Side-chain changes in a minibinder against a bacterial PTS EIIB protein

The target was a bacterial PTS EIIB type-2 domain-containing protein: MKKLSIISVCGSGTVTSSMIANKVKDLLEDNGYSASTVEVNPAGVDALLSSGTYDIIVHTSPLLADYDLPTINSVGFLTGMGEEEFIEKLLSTAKEIAGE

The starting design was an 88-residue minibinder: SLFRIFRRAGDAGDPAYFNPGEGSGFYRLLRRFIREHRLDEEALERRVEEALEEYEEAMRRARSREERWELAEEFIDAVARRLRELAQ

Folding the sequences together gives this model.
């Protein structure tokens, strides 16, 4: 089973932030991946990357830097508009990471 | 228009959330929705005016980056909600 570690970046520490992270995790698990997610605001991304290994950043907020791993705008899950585009890009990215 | 709403929101707080020139950001997503559903942008402006004024006032009082990010995302959600209401 392919394992993916996701950073979910939102500007707010609300229930919405948890919901987006859970939707991403559920989507990946439904597609055959073992996924973990960590929620953080934009200022916390550097600390996570310093202390761990991650595969994908999904974000609703602007990012404070250009990171060397795939980044995907998750606004589709935030707004409920354009979810299909986000899903397609996330699964395509996961496939590339897994070597498929 | 959606452009004017986003220009005011960006001027008040965080232009990166509200930049109309960014390809896959909030502006492009909402613009596409308006176009696909042929929604009345003047009606949208009226429906969000109170929320926009509250956002502008709250942004003037905000004292941290975290607070500003939260306000920006709350306002975007309010705009998206009003758009979905217009589409019904």
């Amino acid at each position: 089973m392919k394992k993916l570690s996701i950073i979910s970046v939102c500007g707010s520490g609300t229930v919405t932030s948890s919901m987006i992270a859970n939707k991403v995790k559920d989507l990946l698990e439904d597609n055959g991946y073992s996924a973990s997610t960590v929620e953080v605001n934009p200022a916390g991304v550097d600390a996570l990357l310093s202390s761990g290994t991650y595969d994908i950043i999904v974000h609703t907020s602007p990012l404070l830097a250009d990171y060397d791993l795939p980044t995907i705008n998750s606004v589709g899950f935030l707004t409920g508009m354009g979810e299909e585009e986000f899903i397609e890009k996330l699964l395509s990215t996961a496939k590339e990471i897994a070597g498929e | 228009s959606l452009f004017r709403i986003f220009r005011r929101a960006g001027d008040a707080g965080d232009p990166a959330y509200f930049n109309p020139g960014e390809g896959s950001g909030f502006y492009r997503l909402l613009r596409r929705f308006i176009r696909e559903h042929r929604l009345d942008e003047e009606a949208l402006e009226r429906r969000v005016e109170e929320a926009l004024e509250e956002y502008e006032e709250a942004m003037r009082r905000a004292r941290s980056r975290e607070e500003r990010w939260e306000l920006a995302e709350e306002f975007i959600d309010a705009v998206a909600r009003r758009l979905r209401e217009l589409a019904q």

All structures and binding effects described here were predicted by computation, and none was measured.

The target site combined a polar loop region (Gly11, Ser12, Thr60, Ser61), a neighbouring surface around Pro42 and Pro62, and a largely hydrophobic stretch (Val75, Leu78, Thr79, Met81). The binder faced it with helix 2, helix 4 and a loop. Each step was compared with the parent sequence, meaning the best design up to that point. Mutations always refer to the binder.

1. Mutating phenylalanine 33 to leucine and tryptophan 69 to tyrosine gave a large predicted loss. In the parent, Phe33 on helix 2 rested against target Met81, while Trp69 on helix 4 spanned target Gly11, Asn41, Pro42, Ala43 and Leu64. Both replacements offered less nonpolar surface, but the variant could not be placed reliably on the target, so its contacts were unknown.

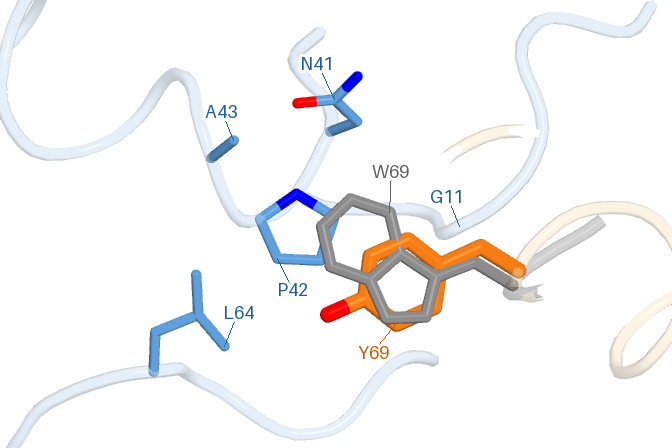
Tryptophan 69 (gray) to tyrosine (orange), overlaid on the parent's pose, with target Gly11, Asn41, Pro42, Ala43 and Leu64 in blue. Throughout, dashed lines are the polar contacts of just the one model drawn; the discussion ignores those that don't recur across predictions.

2. Tryptophan 69 to tyrosine with arginine 84 to tyrosine scored below the parent sequence. Arg84, on helix 4, had donated a hydrogen bond to the backbone of target Thr79 and leaned on target Met81. A rigid ring might not reproduce that flexible reach, although no dependable pose emerged and either mutation could have been responsible.

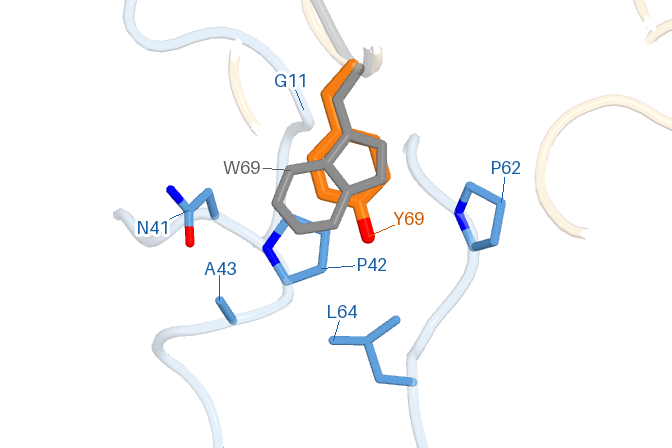
Tryptophan 69 to tyrosine, overlaid on the parent's pose near target Gly11, Pro42, Pro62 and Leu64.

3. Tryptophan 69 to valine and glutamate 73 to serine together scored far below the parent. From helix 4, Glu73 had hydrogen-bonded to target Thr60 and the backbone of target Gly11 and Ser12. A carboxylate suits a loop's backbone amides, and serine was probably too short to substitute. Valine also removed the broad ring at 69, and the binding geometry was left uncertain.

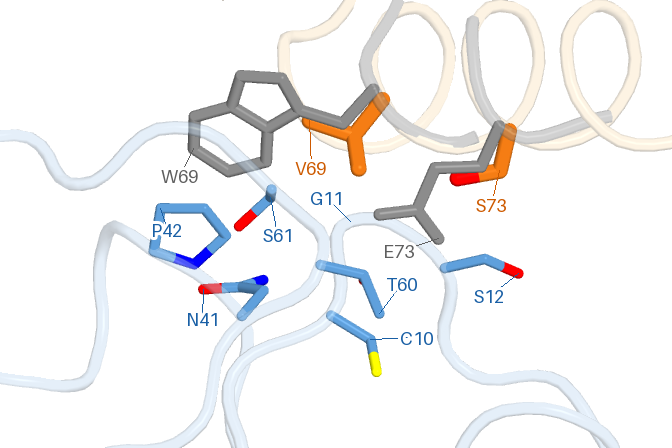
Glutamate 73 to serine and tryptophan 69 to valine, overlaid on the parent's pose near target Gly11, Ser12, Pro42 and Thr60.

4. Changing leucine 29 to methionine and phenylalanine 33 to leucine brought a predicted loss. These helix 2 residues had shared target Met81, with Leu29 also touching target Val75 and Thr79. Both replacements were still hydrophobic, which suggested that shape mattered too, but the modelled complex was too uncertain to confirm this.

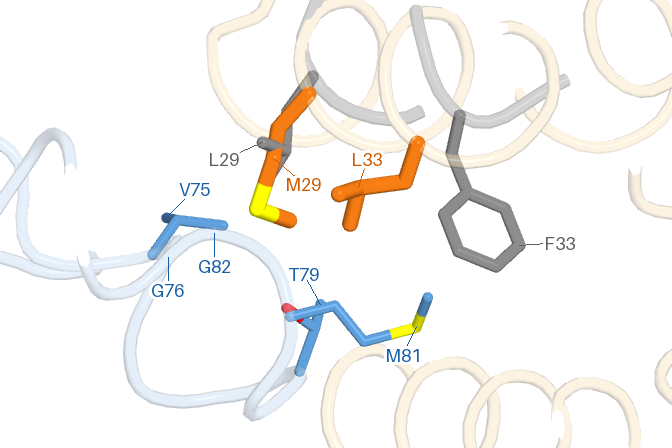
Leucine 29 to methionine and phenylalanine 33 to leucine, with target Val75, Thr79 and Met81.

5. With tyrosine 17 to threonine and glutamate 73 to tyrosine, the design scored far below the parent. The binder's loop residue Tyr17 had lain against target Ser61 and Pro62, and aromatic rings pair well with proline. The variant gave up that ring and put a bulky neutral group in place of the carboxylate at 73. Either could have hurt, and no trustworthy pose was obtained.

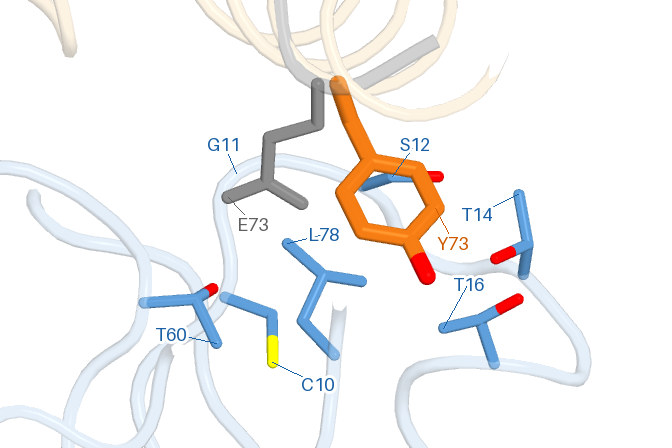
Glutamate 73 to tyrosine, overlaid on the parent's pose near target Gly11, Ser12, Thr60 and Leu78.

6. Glutamate 70 to arginine scored about level with the parent, which was retained. This helix 4 position touched target Ser12 before and after, so the contact appeared indifferent to charge. A salt bridge formed elsewhere, between binder Arg28 and target Glu85, without any net benefit.

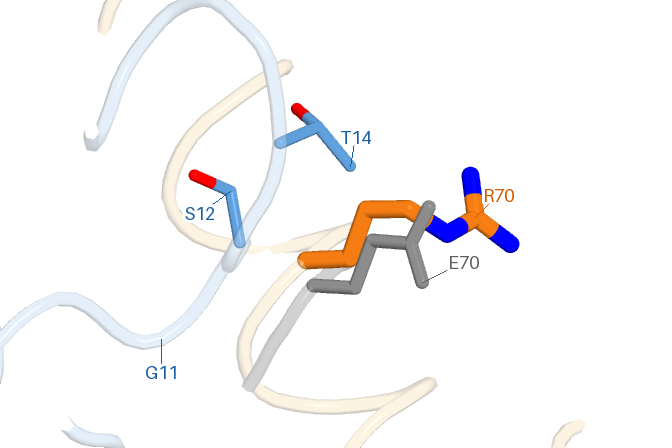
Glutamate 70 to arginine, beside target Gly11, Ser12 and Thr14.

7. Aspartate 77 to leucine produced a predicted gain and was carried forward. Asp77, on helix 4, had only grazed target Leu78, whereas leucine settled against it. Replacing a charge with a hydrocarbon beside a hydrophobic residue was the likely benefit. Meanwhile, binder Phe26 lost its contact with target Leu78, and binder Arg28 paired with target Glu85.

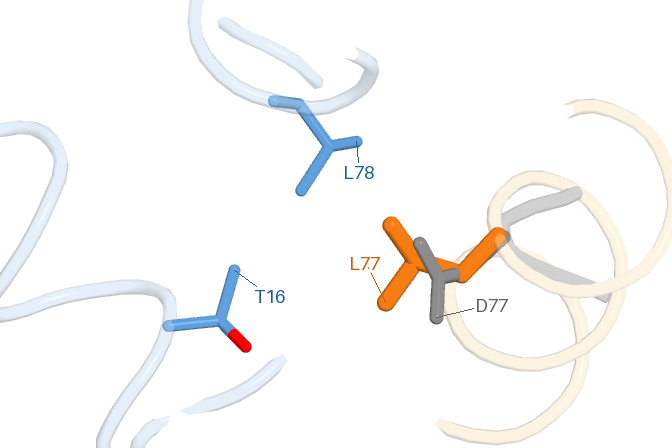
Aspartate 77 to leucine, with target Thr16 and Leu78.

8. Tryptophan 69 to alanine scored below the new parent. Where the indole ring had covered target Gly11, Asn41, Pro42, Ala43 and Leu64, the methyl group merely brushed target Pro42, Ser61 and Pro62. Binder Arg84 also lost its hydrogen bond to target Thr79, and contacts around target Met81 shifted. This single mutation pointed to a contribution from tryptophan itself.

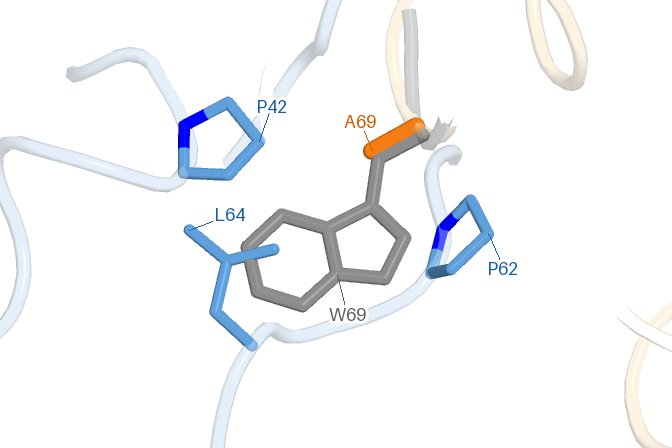
Tryptophan 69 to alanine, with the parent overlaid on the new pose near target Pro42, Pro62 and Leu64.

9. Arginine 32 to lysine with phenylalanine 33 to tyrosine scored above the parent, and both helix 2 mutations were kept. Arg32 had formed a salt bridge with target Glu85, but lysine found no lasting partner, and binder Arg28 lost its bridge too. Tyr33 preserved the aromatic contact with target Met81. A new hydrogen bond from binder Glu22 to target Asn73 may have helped, though the contacts did not clearly explain the gain.

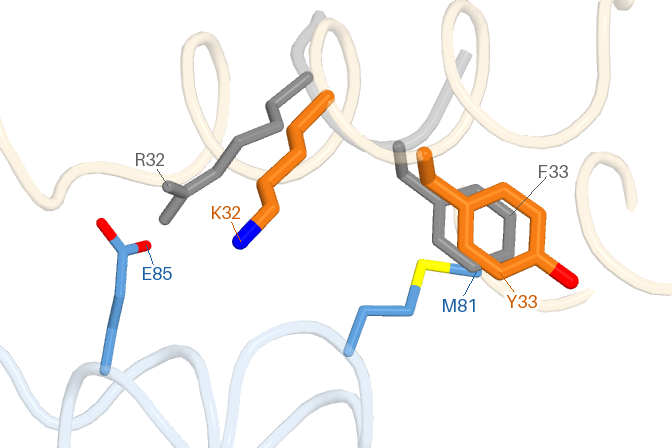
Arginine 32 to lysine and phenylalanine 33 to tyrosine, with target Met81 and Glu85.

10. Leucine 29 to lysine and glutamate 73 to glycine led to a large predicted loss. Leu29 had contacted target Val75, a poor neighbour for a charge. Glycine removed the side chain that bonded to target Gly11, Ser12 and Thr60, and it also tends to destabilize helices. Both explanations remained inferences, since the variant had no well-defined placement.

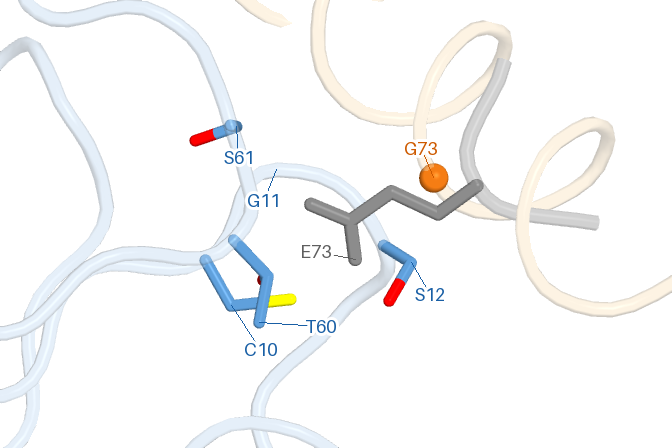
Glutamate 73 to glycine, with target Gly11, Ser12, Thr60 and Ser61.

11. Tyrosine 33 back to phenylalanine, glutamate 70 to arginine and leucine 83 to alanine gave a predicted gain and defined the new parent sequence. Phe33 stayed on target Met81, while Ala83 on helix 4 largely withdrew from it. Position 70 exchanged its contact with target Ser12 for a backbone-to-backbone hydrogen bond with target Gly11. Elsewhere, binder Tyr17 bonded to target Ser61, binder Glu22 nestled against target Asn73, and target Met81 gained binder Leu30 but lost binder Arg84. Arg70 alone had been neutral in step 6, and no single mutation could be credited.

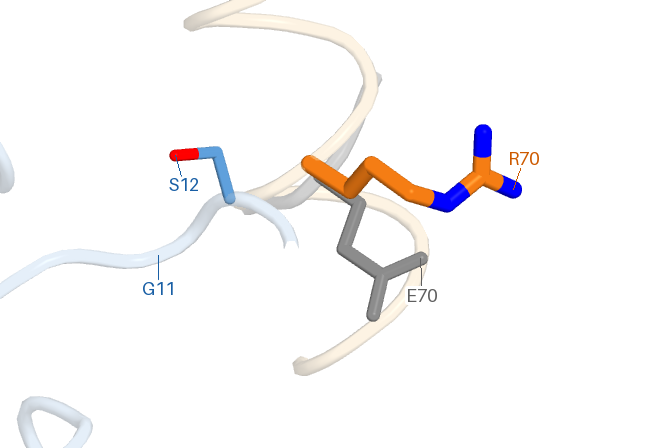
Glutamate 70 to arginine, next to target Gly11 and Ser12.

12. The loop mutations alanine 16 to asparagine and glycine 25 to tyrosine scored below the parent. Position 16 remained on target Pro62. Gly25 had scarcely reached target Asn73 and Val75, whereas tyrosine contacted both and hydrogen-bonded to target Glu85, which also regained binder Arg28. However, binder Tyr17 lost its bond to target Ser61, and binder Glu22 left target Asn73. The added contacts did not yield a better design, and the cause of the loss was unclear.

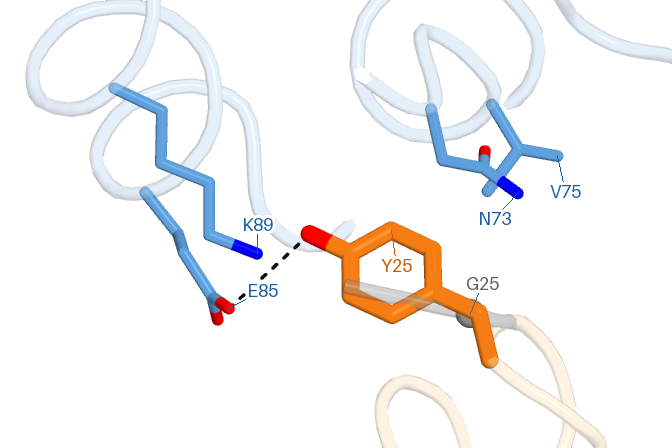
Glycine 25 to tyrosine, among target Asn73, Val75, Glu85 and Lys89.

13. Combining alanine 16 to glutamine, phenylalanine 33 to leucine and tryptophan 69 to tyrosine caused a large predicted loss. The original residues had met target Pro62, Met81 and the surface around Pro42, respectively, and the new contacts could not be assigned with confidence. The result echoed step 1, suggesting that the intervening gains had not made the two original aromatics jointly replaceable.

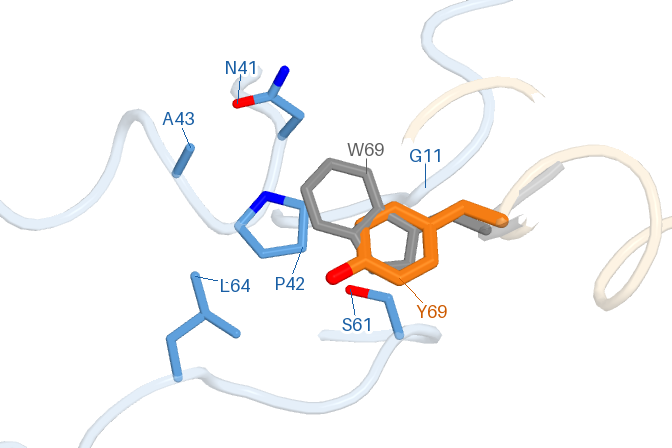
Tryptophan 69 to tyrosine, with target Gly11, Asn41, Pro42, Ala43, Ser61 and Leu64.

14. A variant carrying alanine 16 to asparagine, glutamate 22 to aspartate and tryptophan 69 to glutamate scored below the parent. In the binder loop, Asn16 still touched target Pro62, and Asp22 kept the hydrogen bond to target Asn73 but not the close fit. Of tryptophan's partners, Glu69 retained only target Pro42. Binder Glu66 reached target Ser12, while binder Glu73 lost its hydrogen bonds to that residue, perhaps disturbed by a second negative charge one helical turn away.

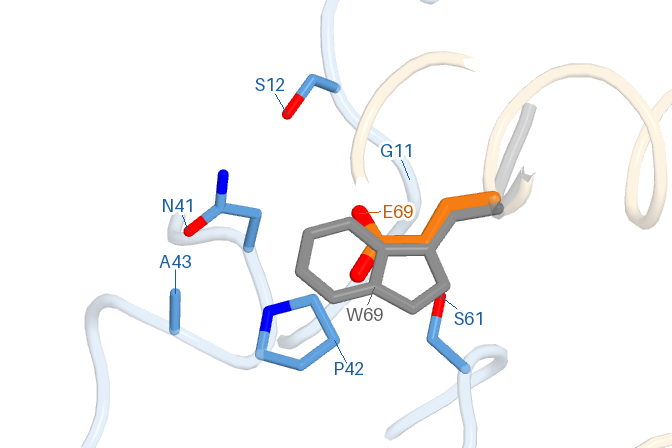
Tryptophan 69 to glutamate, near target Gly11, Ser12, Asn41 and Pro42.

15. Leucine 30 to tyrosine, arginine 70 to isoleucine and leucine 77 to proline scored far below the parent. Leu30 on helix 2 had contacted target Met81, Arg70 had bonded through its backbone to target Gly11, and Leu77 had covered target Leu78. Proline lacks a backbone amide hydrogen and may have distorted helix 4, but with three mutations and no credible pose, the cause stayed open.

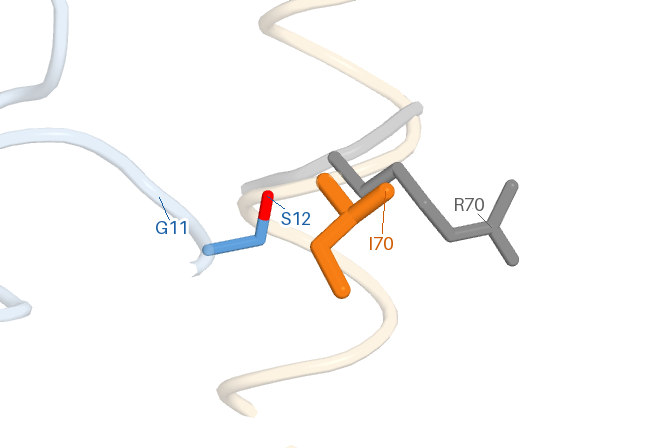
Arginine 70 to isoleucine, beside target Gly11 and Ser12.

16. Tryptophan 69 to phenylalanine, made alone, gave a large predicted loss. The smaller ring kept target Gly11 and Pro42 and reached target Pro62, but let go of target Asn41 and Ala43. Binder Tyr17 and Glu73 both lost hydrogen bonds to target Ser61. Alanine had cost less in an earlier parent, so the position appeared to favor the particular fit of indole over aromaticity or bulk as such.

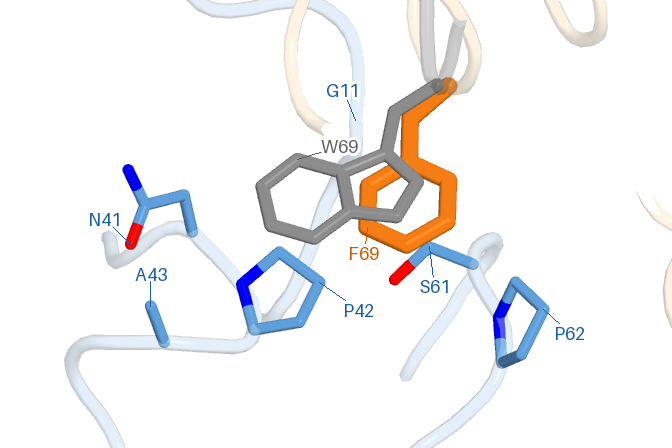
Tryptophan 69 to phenylalanine, with target Gly11, Asn41, Pro42, Ala43, Ser61 and Pro62.

17. Glycine 25 to leucine left the prediction essentially unchanged and was not adopted. Leucine lay against target Asn73 and Val75, which glycine had hardly touched. Binder Arg28 regained target Glu85 and binder Trp69 regained target Leu64, but the Tyr17 hydrogen bond and Glu22 contacts disappeared as in step 12. These changes may have cancelled out.

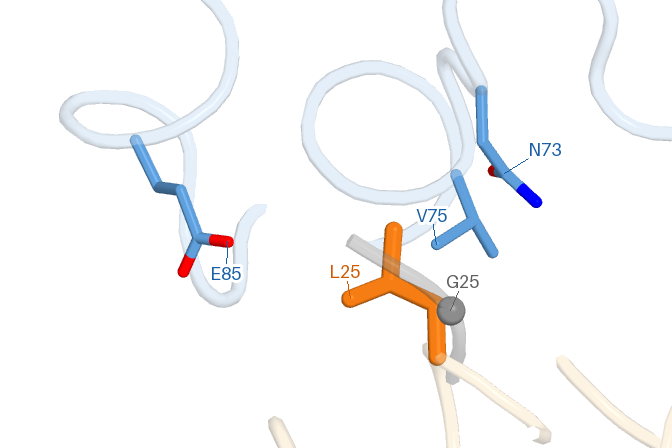
Glycine 25 to leucine, with target Asn73, Val75 and Glu85.

The best design overall came from step 11 and scored far above the start. Its net mutations were arginine 32 to lysine, glutamate 70 to arginine, aspartate 77 to leucine and leucine 83 to alanine.

Its sequence was: SLFRIFRRAGDAGDPAYFNPGEGSGFYRLLRKFIREHRLDEEALERRVEEALEEYEEAMRRARSREERWRLAEEFILAVARRARELAQ

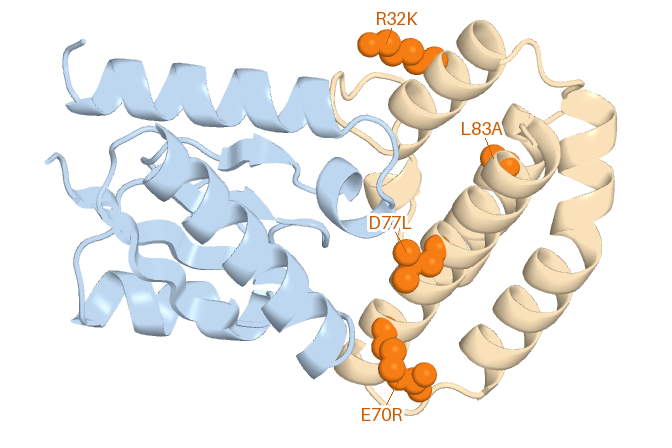
The final complex, with the target pale blue, the binder pale orange and side chains that differ from the start as orange spheres.

Against this target, the predictions favored a binder anchored by helix 4. Tryptophan at 69 covered target Gly11 and Asn41 to Ala43, and every variant lacking it lost ground, even with another aromatic there. Glutamate at 73 hydrogen-bonded to target Gly11, Ser12, Thr60 and Ser61. Its replacement always accompanied a large predicted loss, although it was never changed alone. At 77, leucine was preferred to aspartate opposite target Leu78.

The target's hydrophobic stretch was best matched by nonpolar side chains, with binder Phe26 and Ala80 at target Thr79, binder Leu29 at target Gly82, and binder Leu30 and an aromatic residue 33 at target Met81. Around these, binder Tyr17, Glu22 and Arg84 and the backbone of Arg70 supplied hydrogen bonds.

The predictions gave no reward for enlarging binder position 25 and no consistent one for salt bridges to target Glu85. On the weaker evidence of combined mutations, they also favored avoiding leucine at 33, lysine at 29 and proline within helix 4.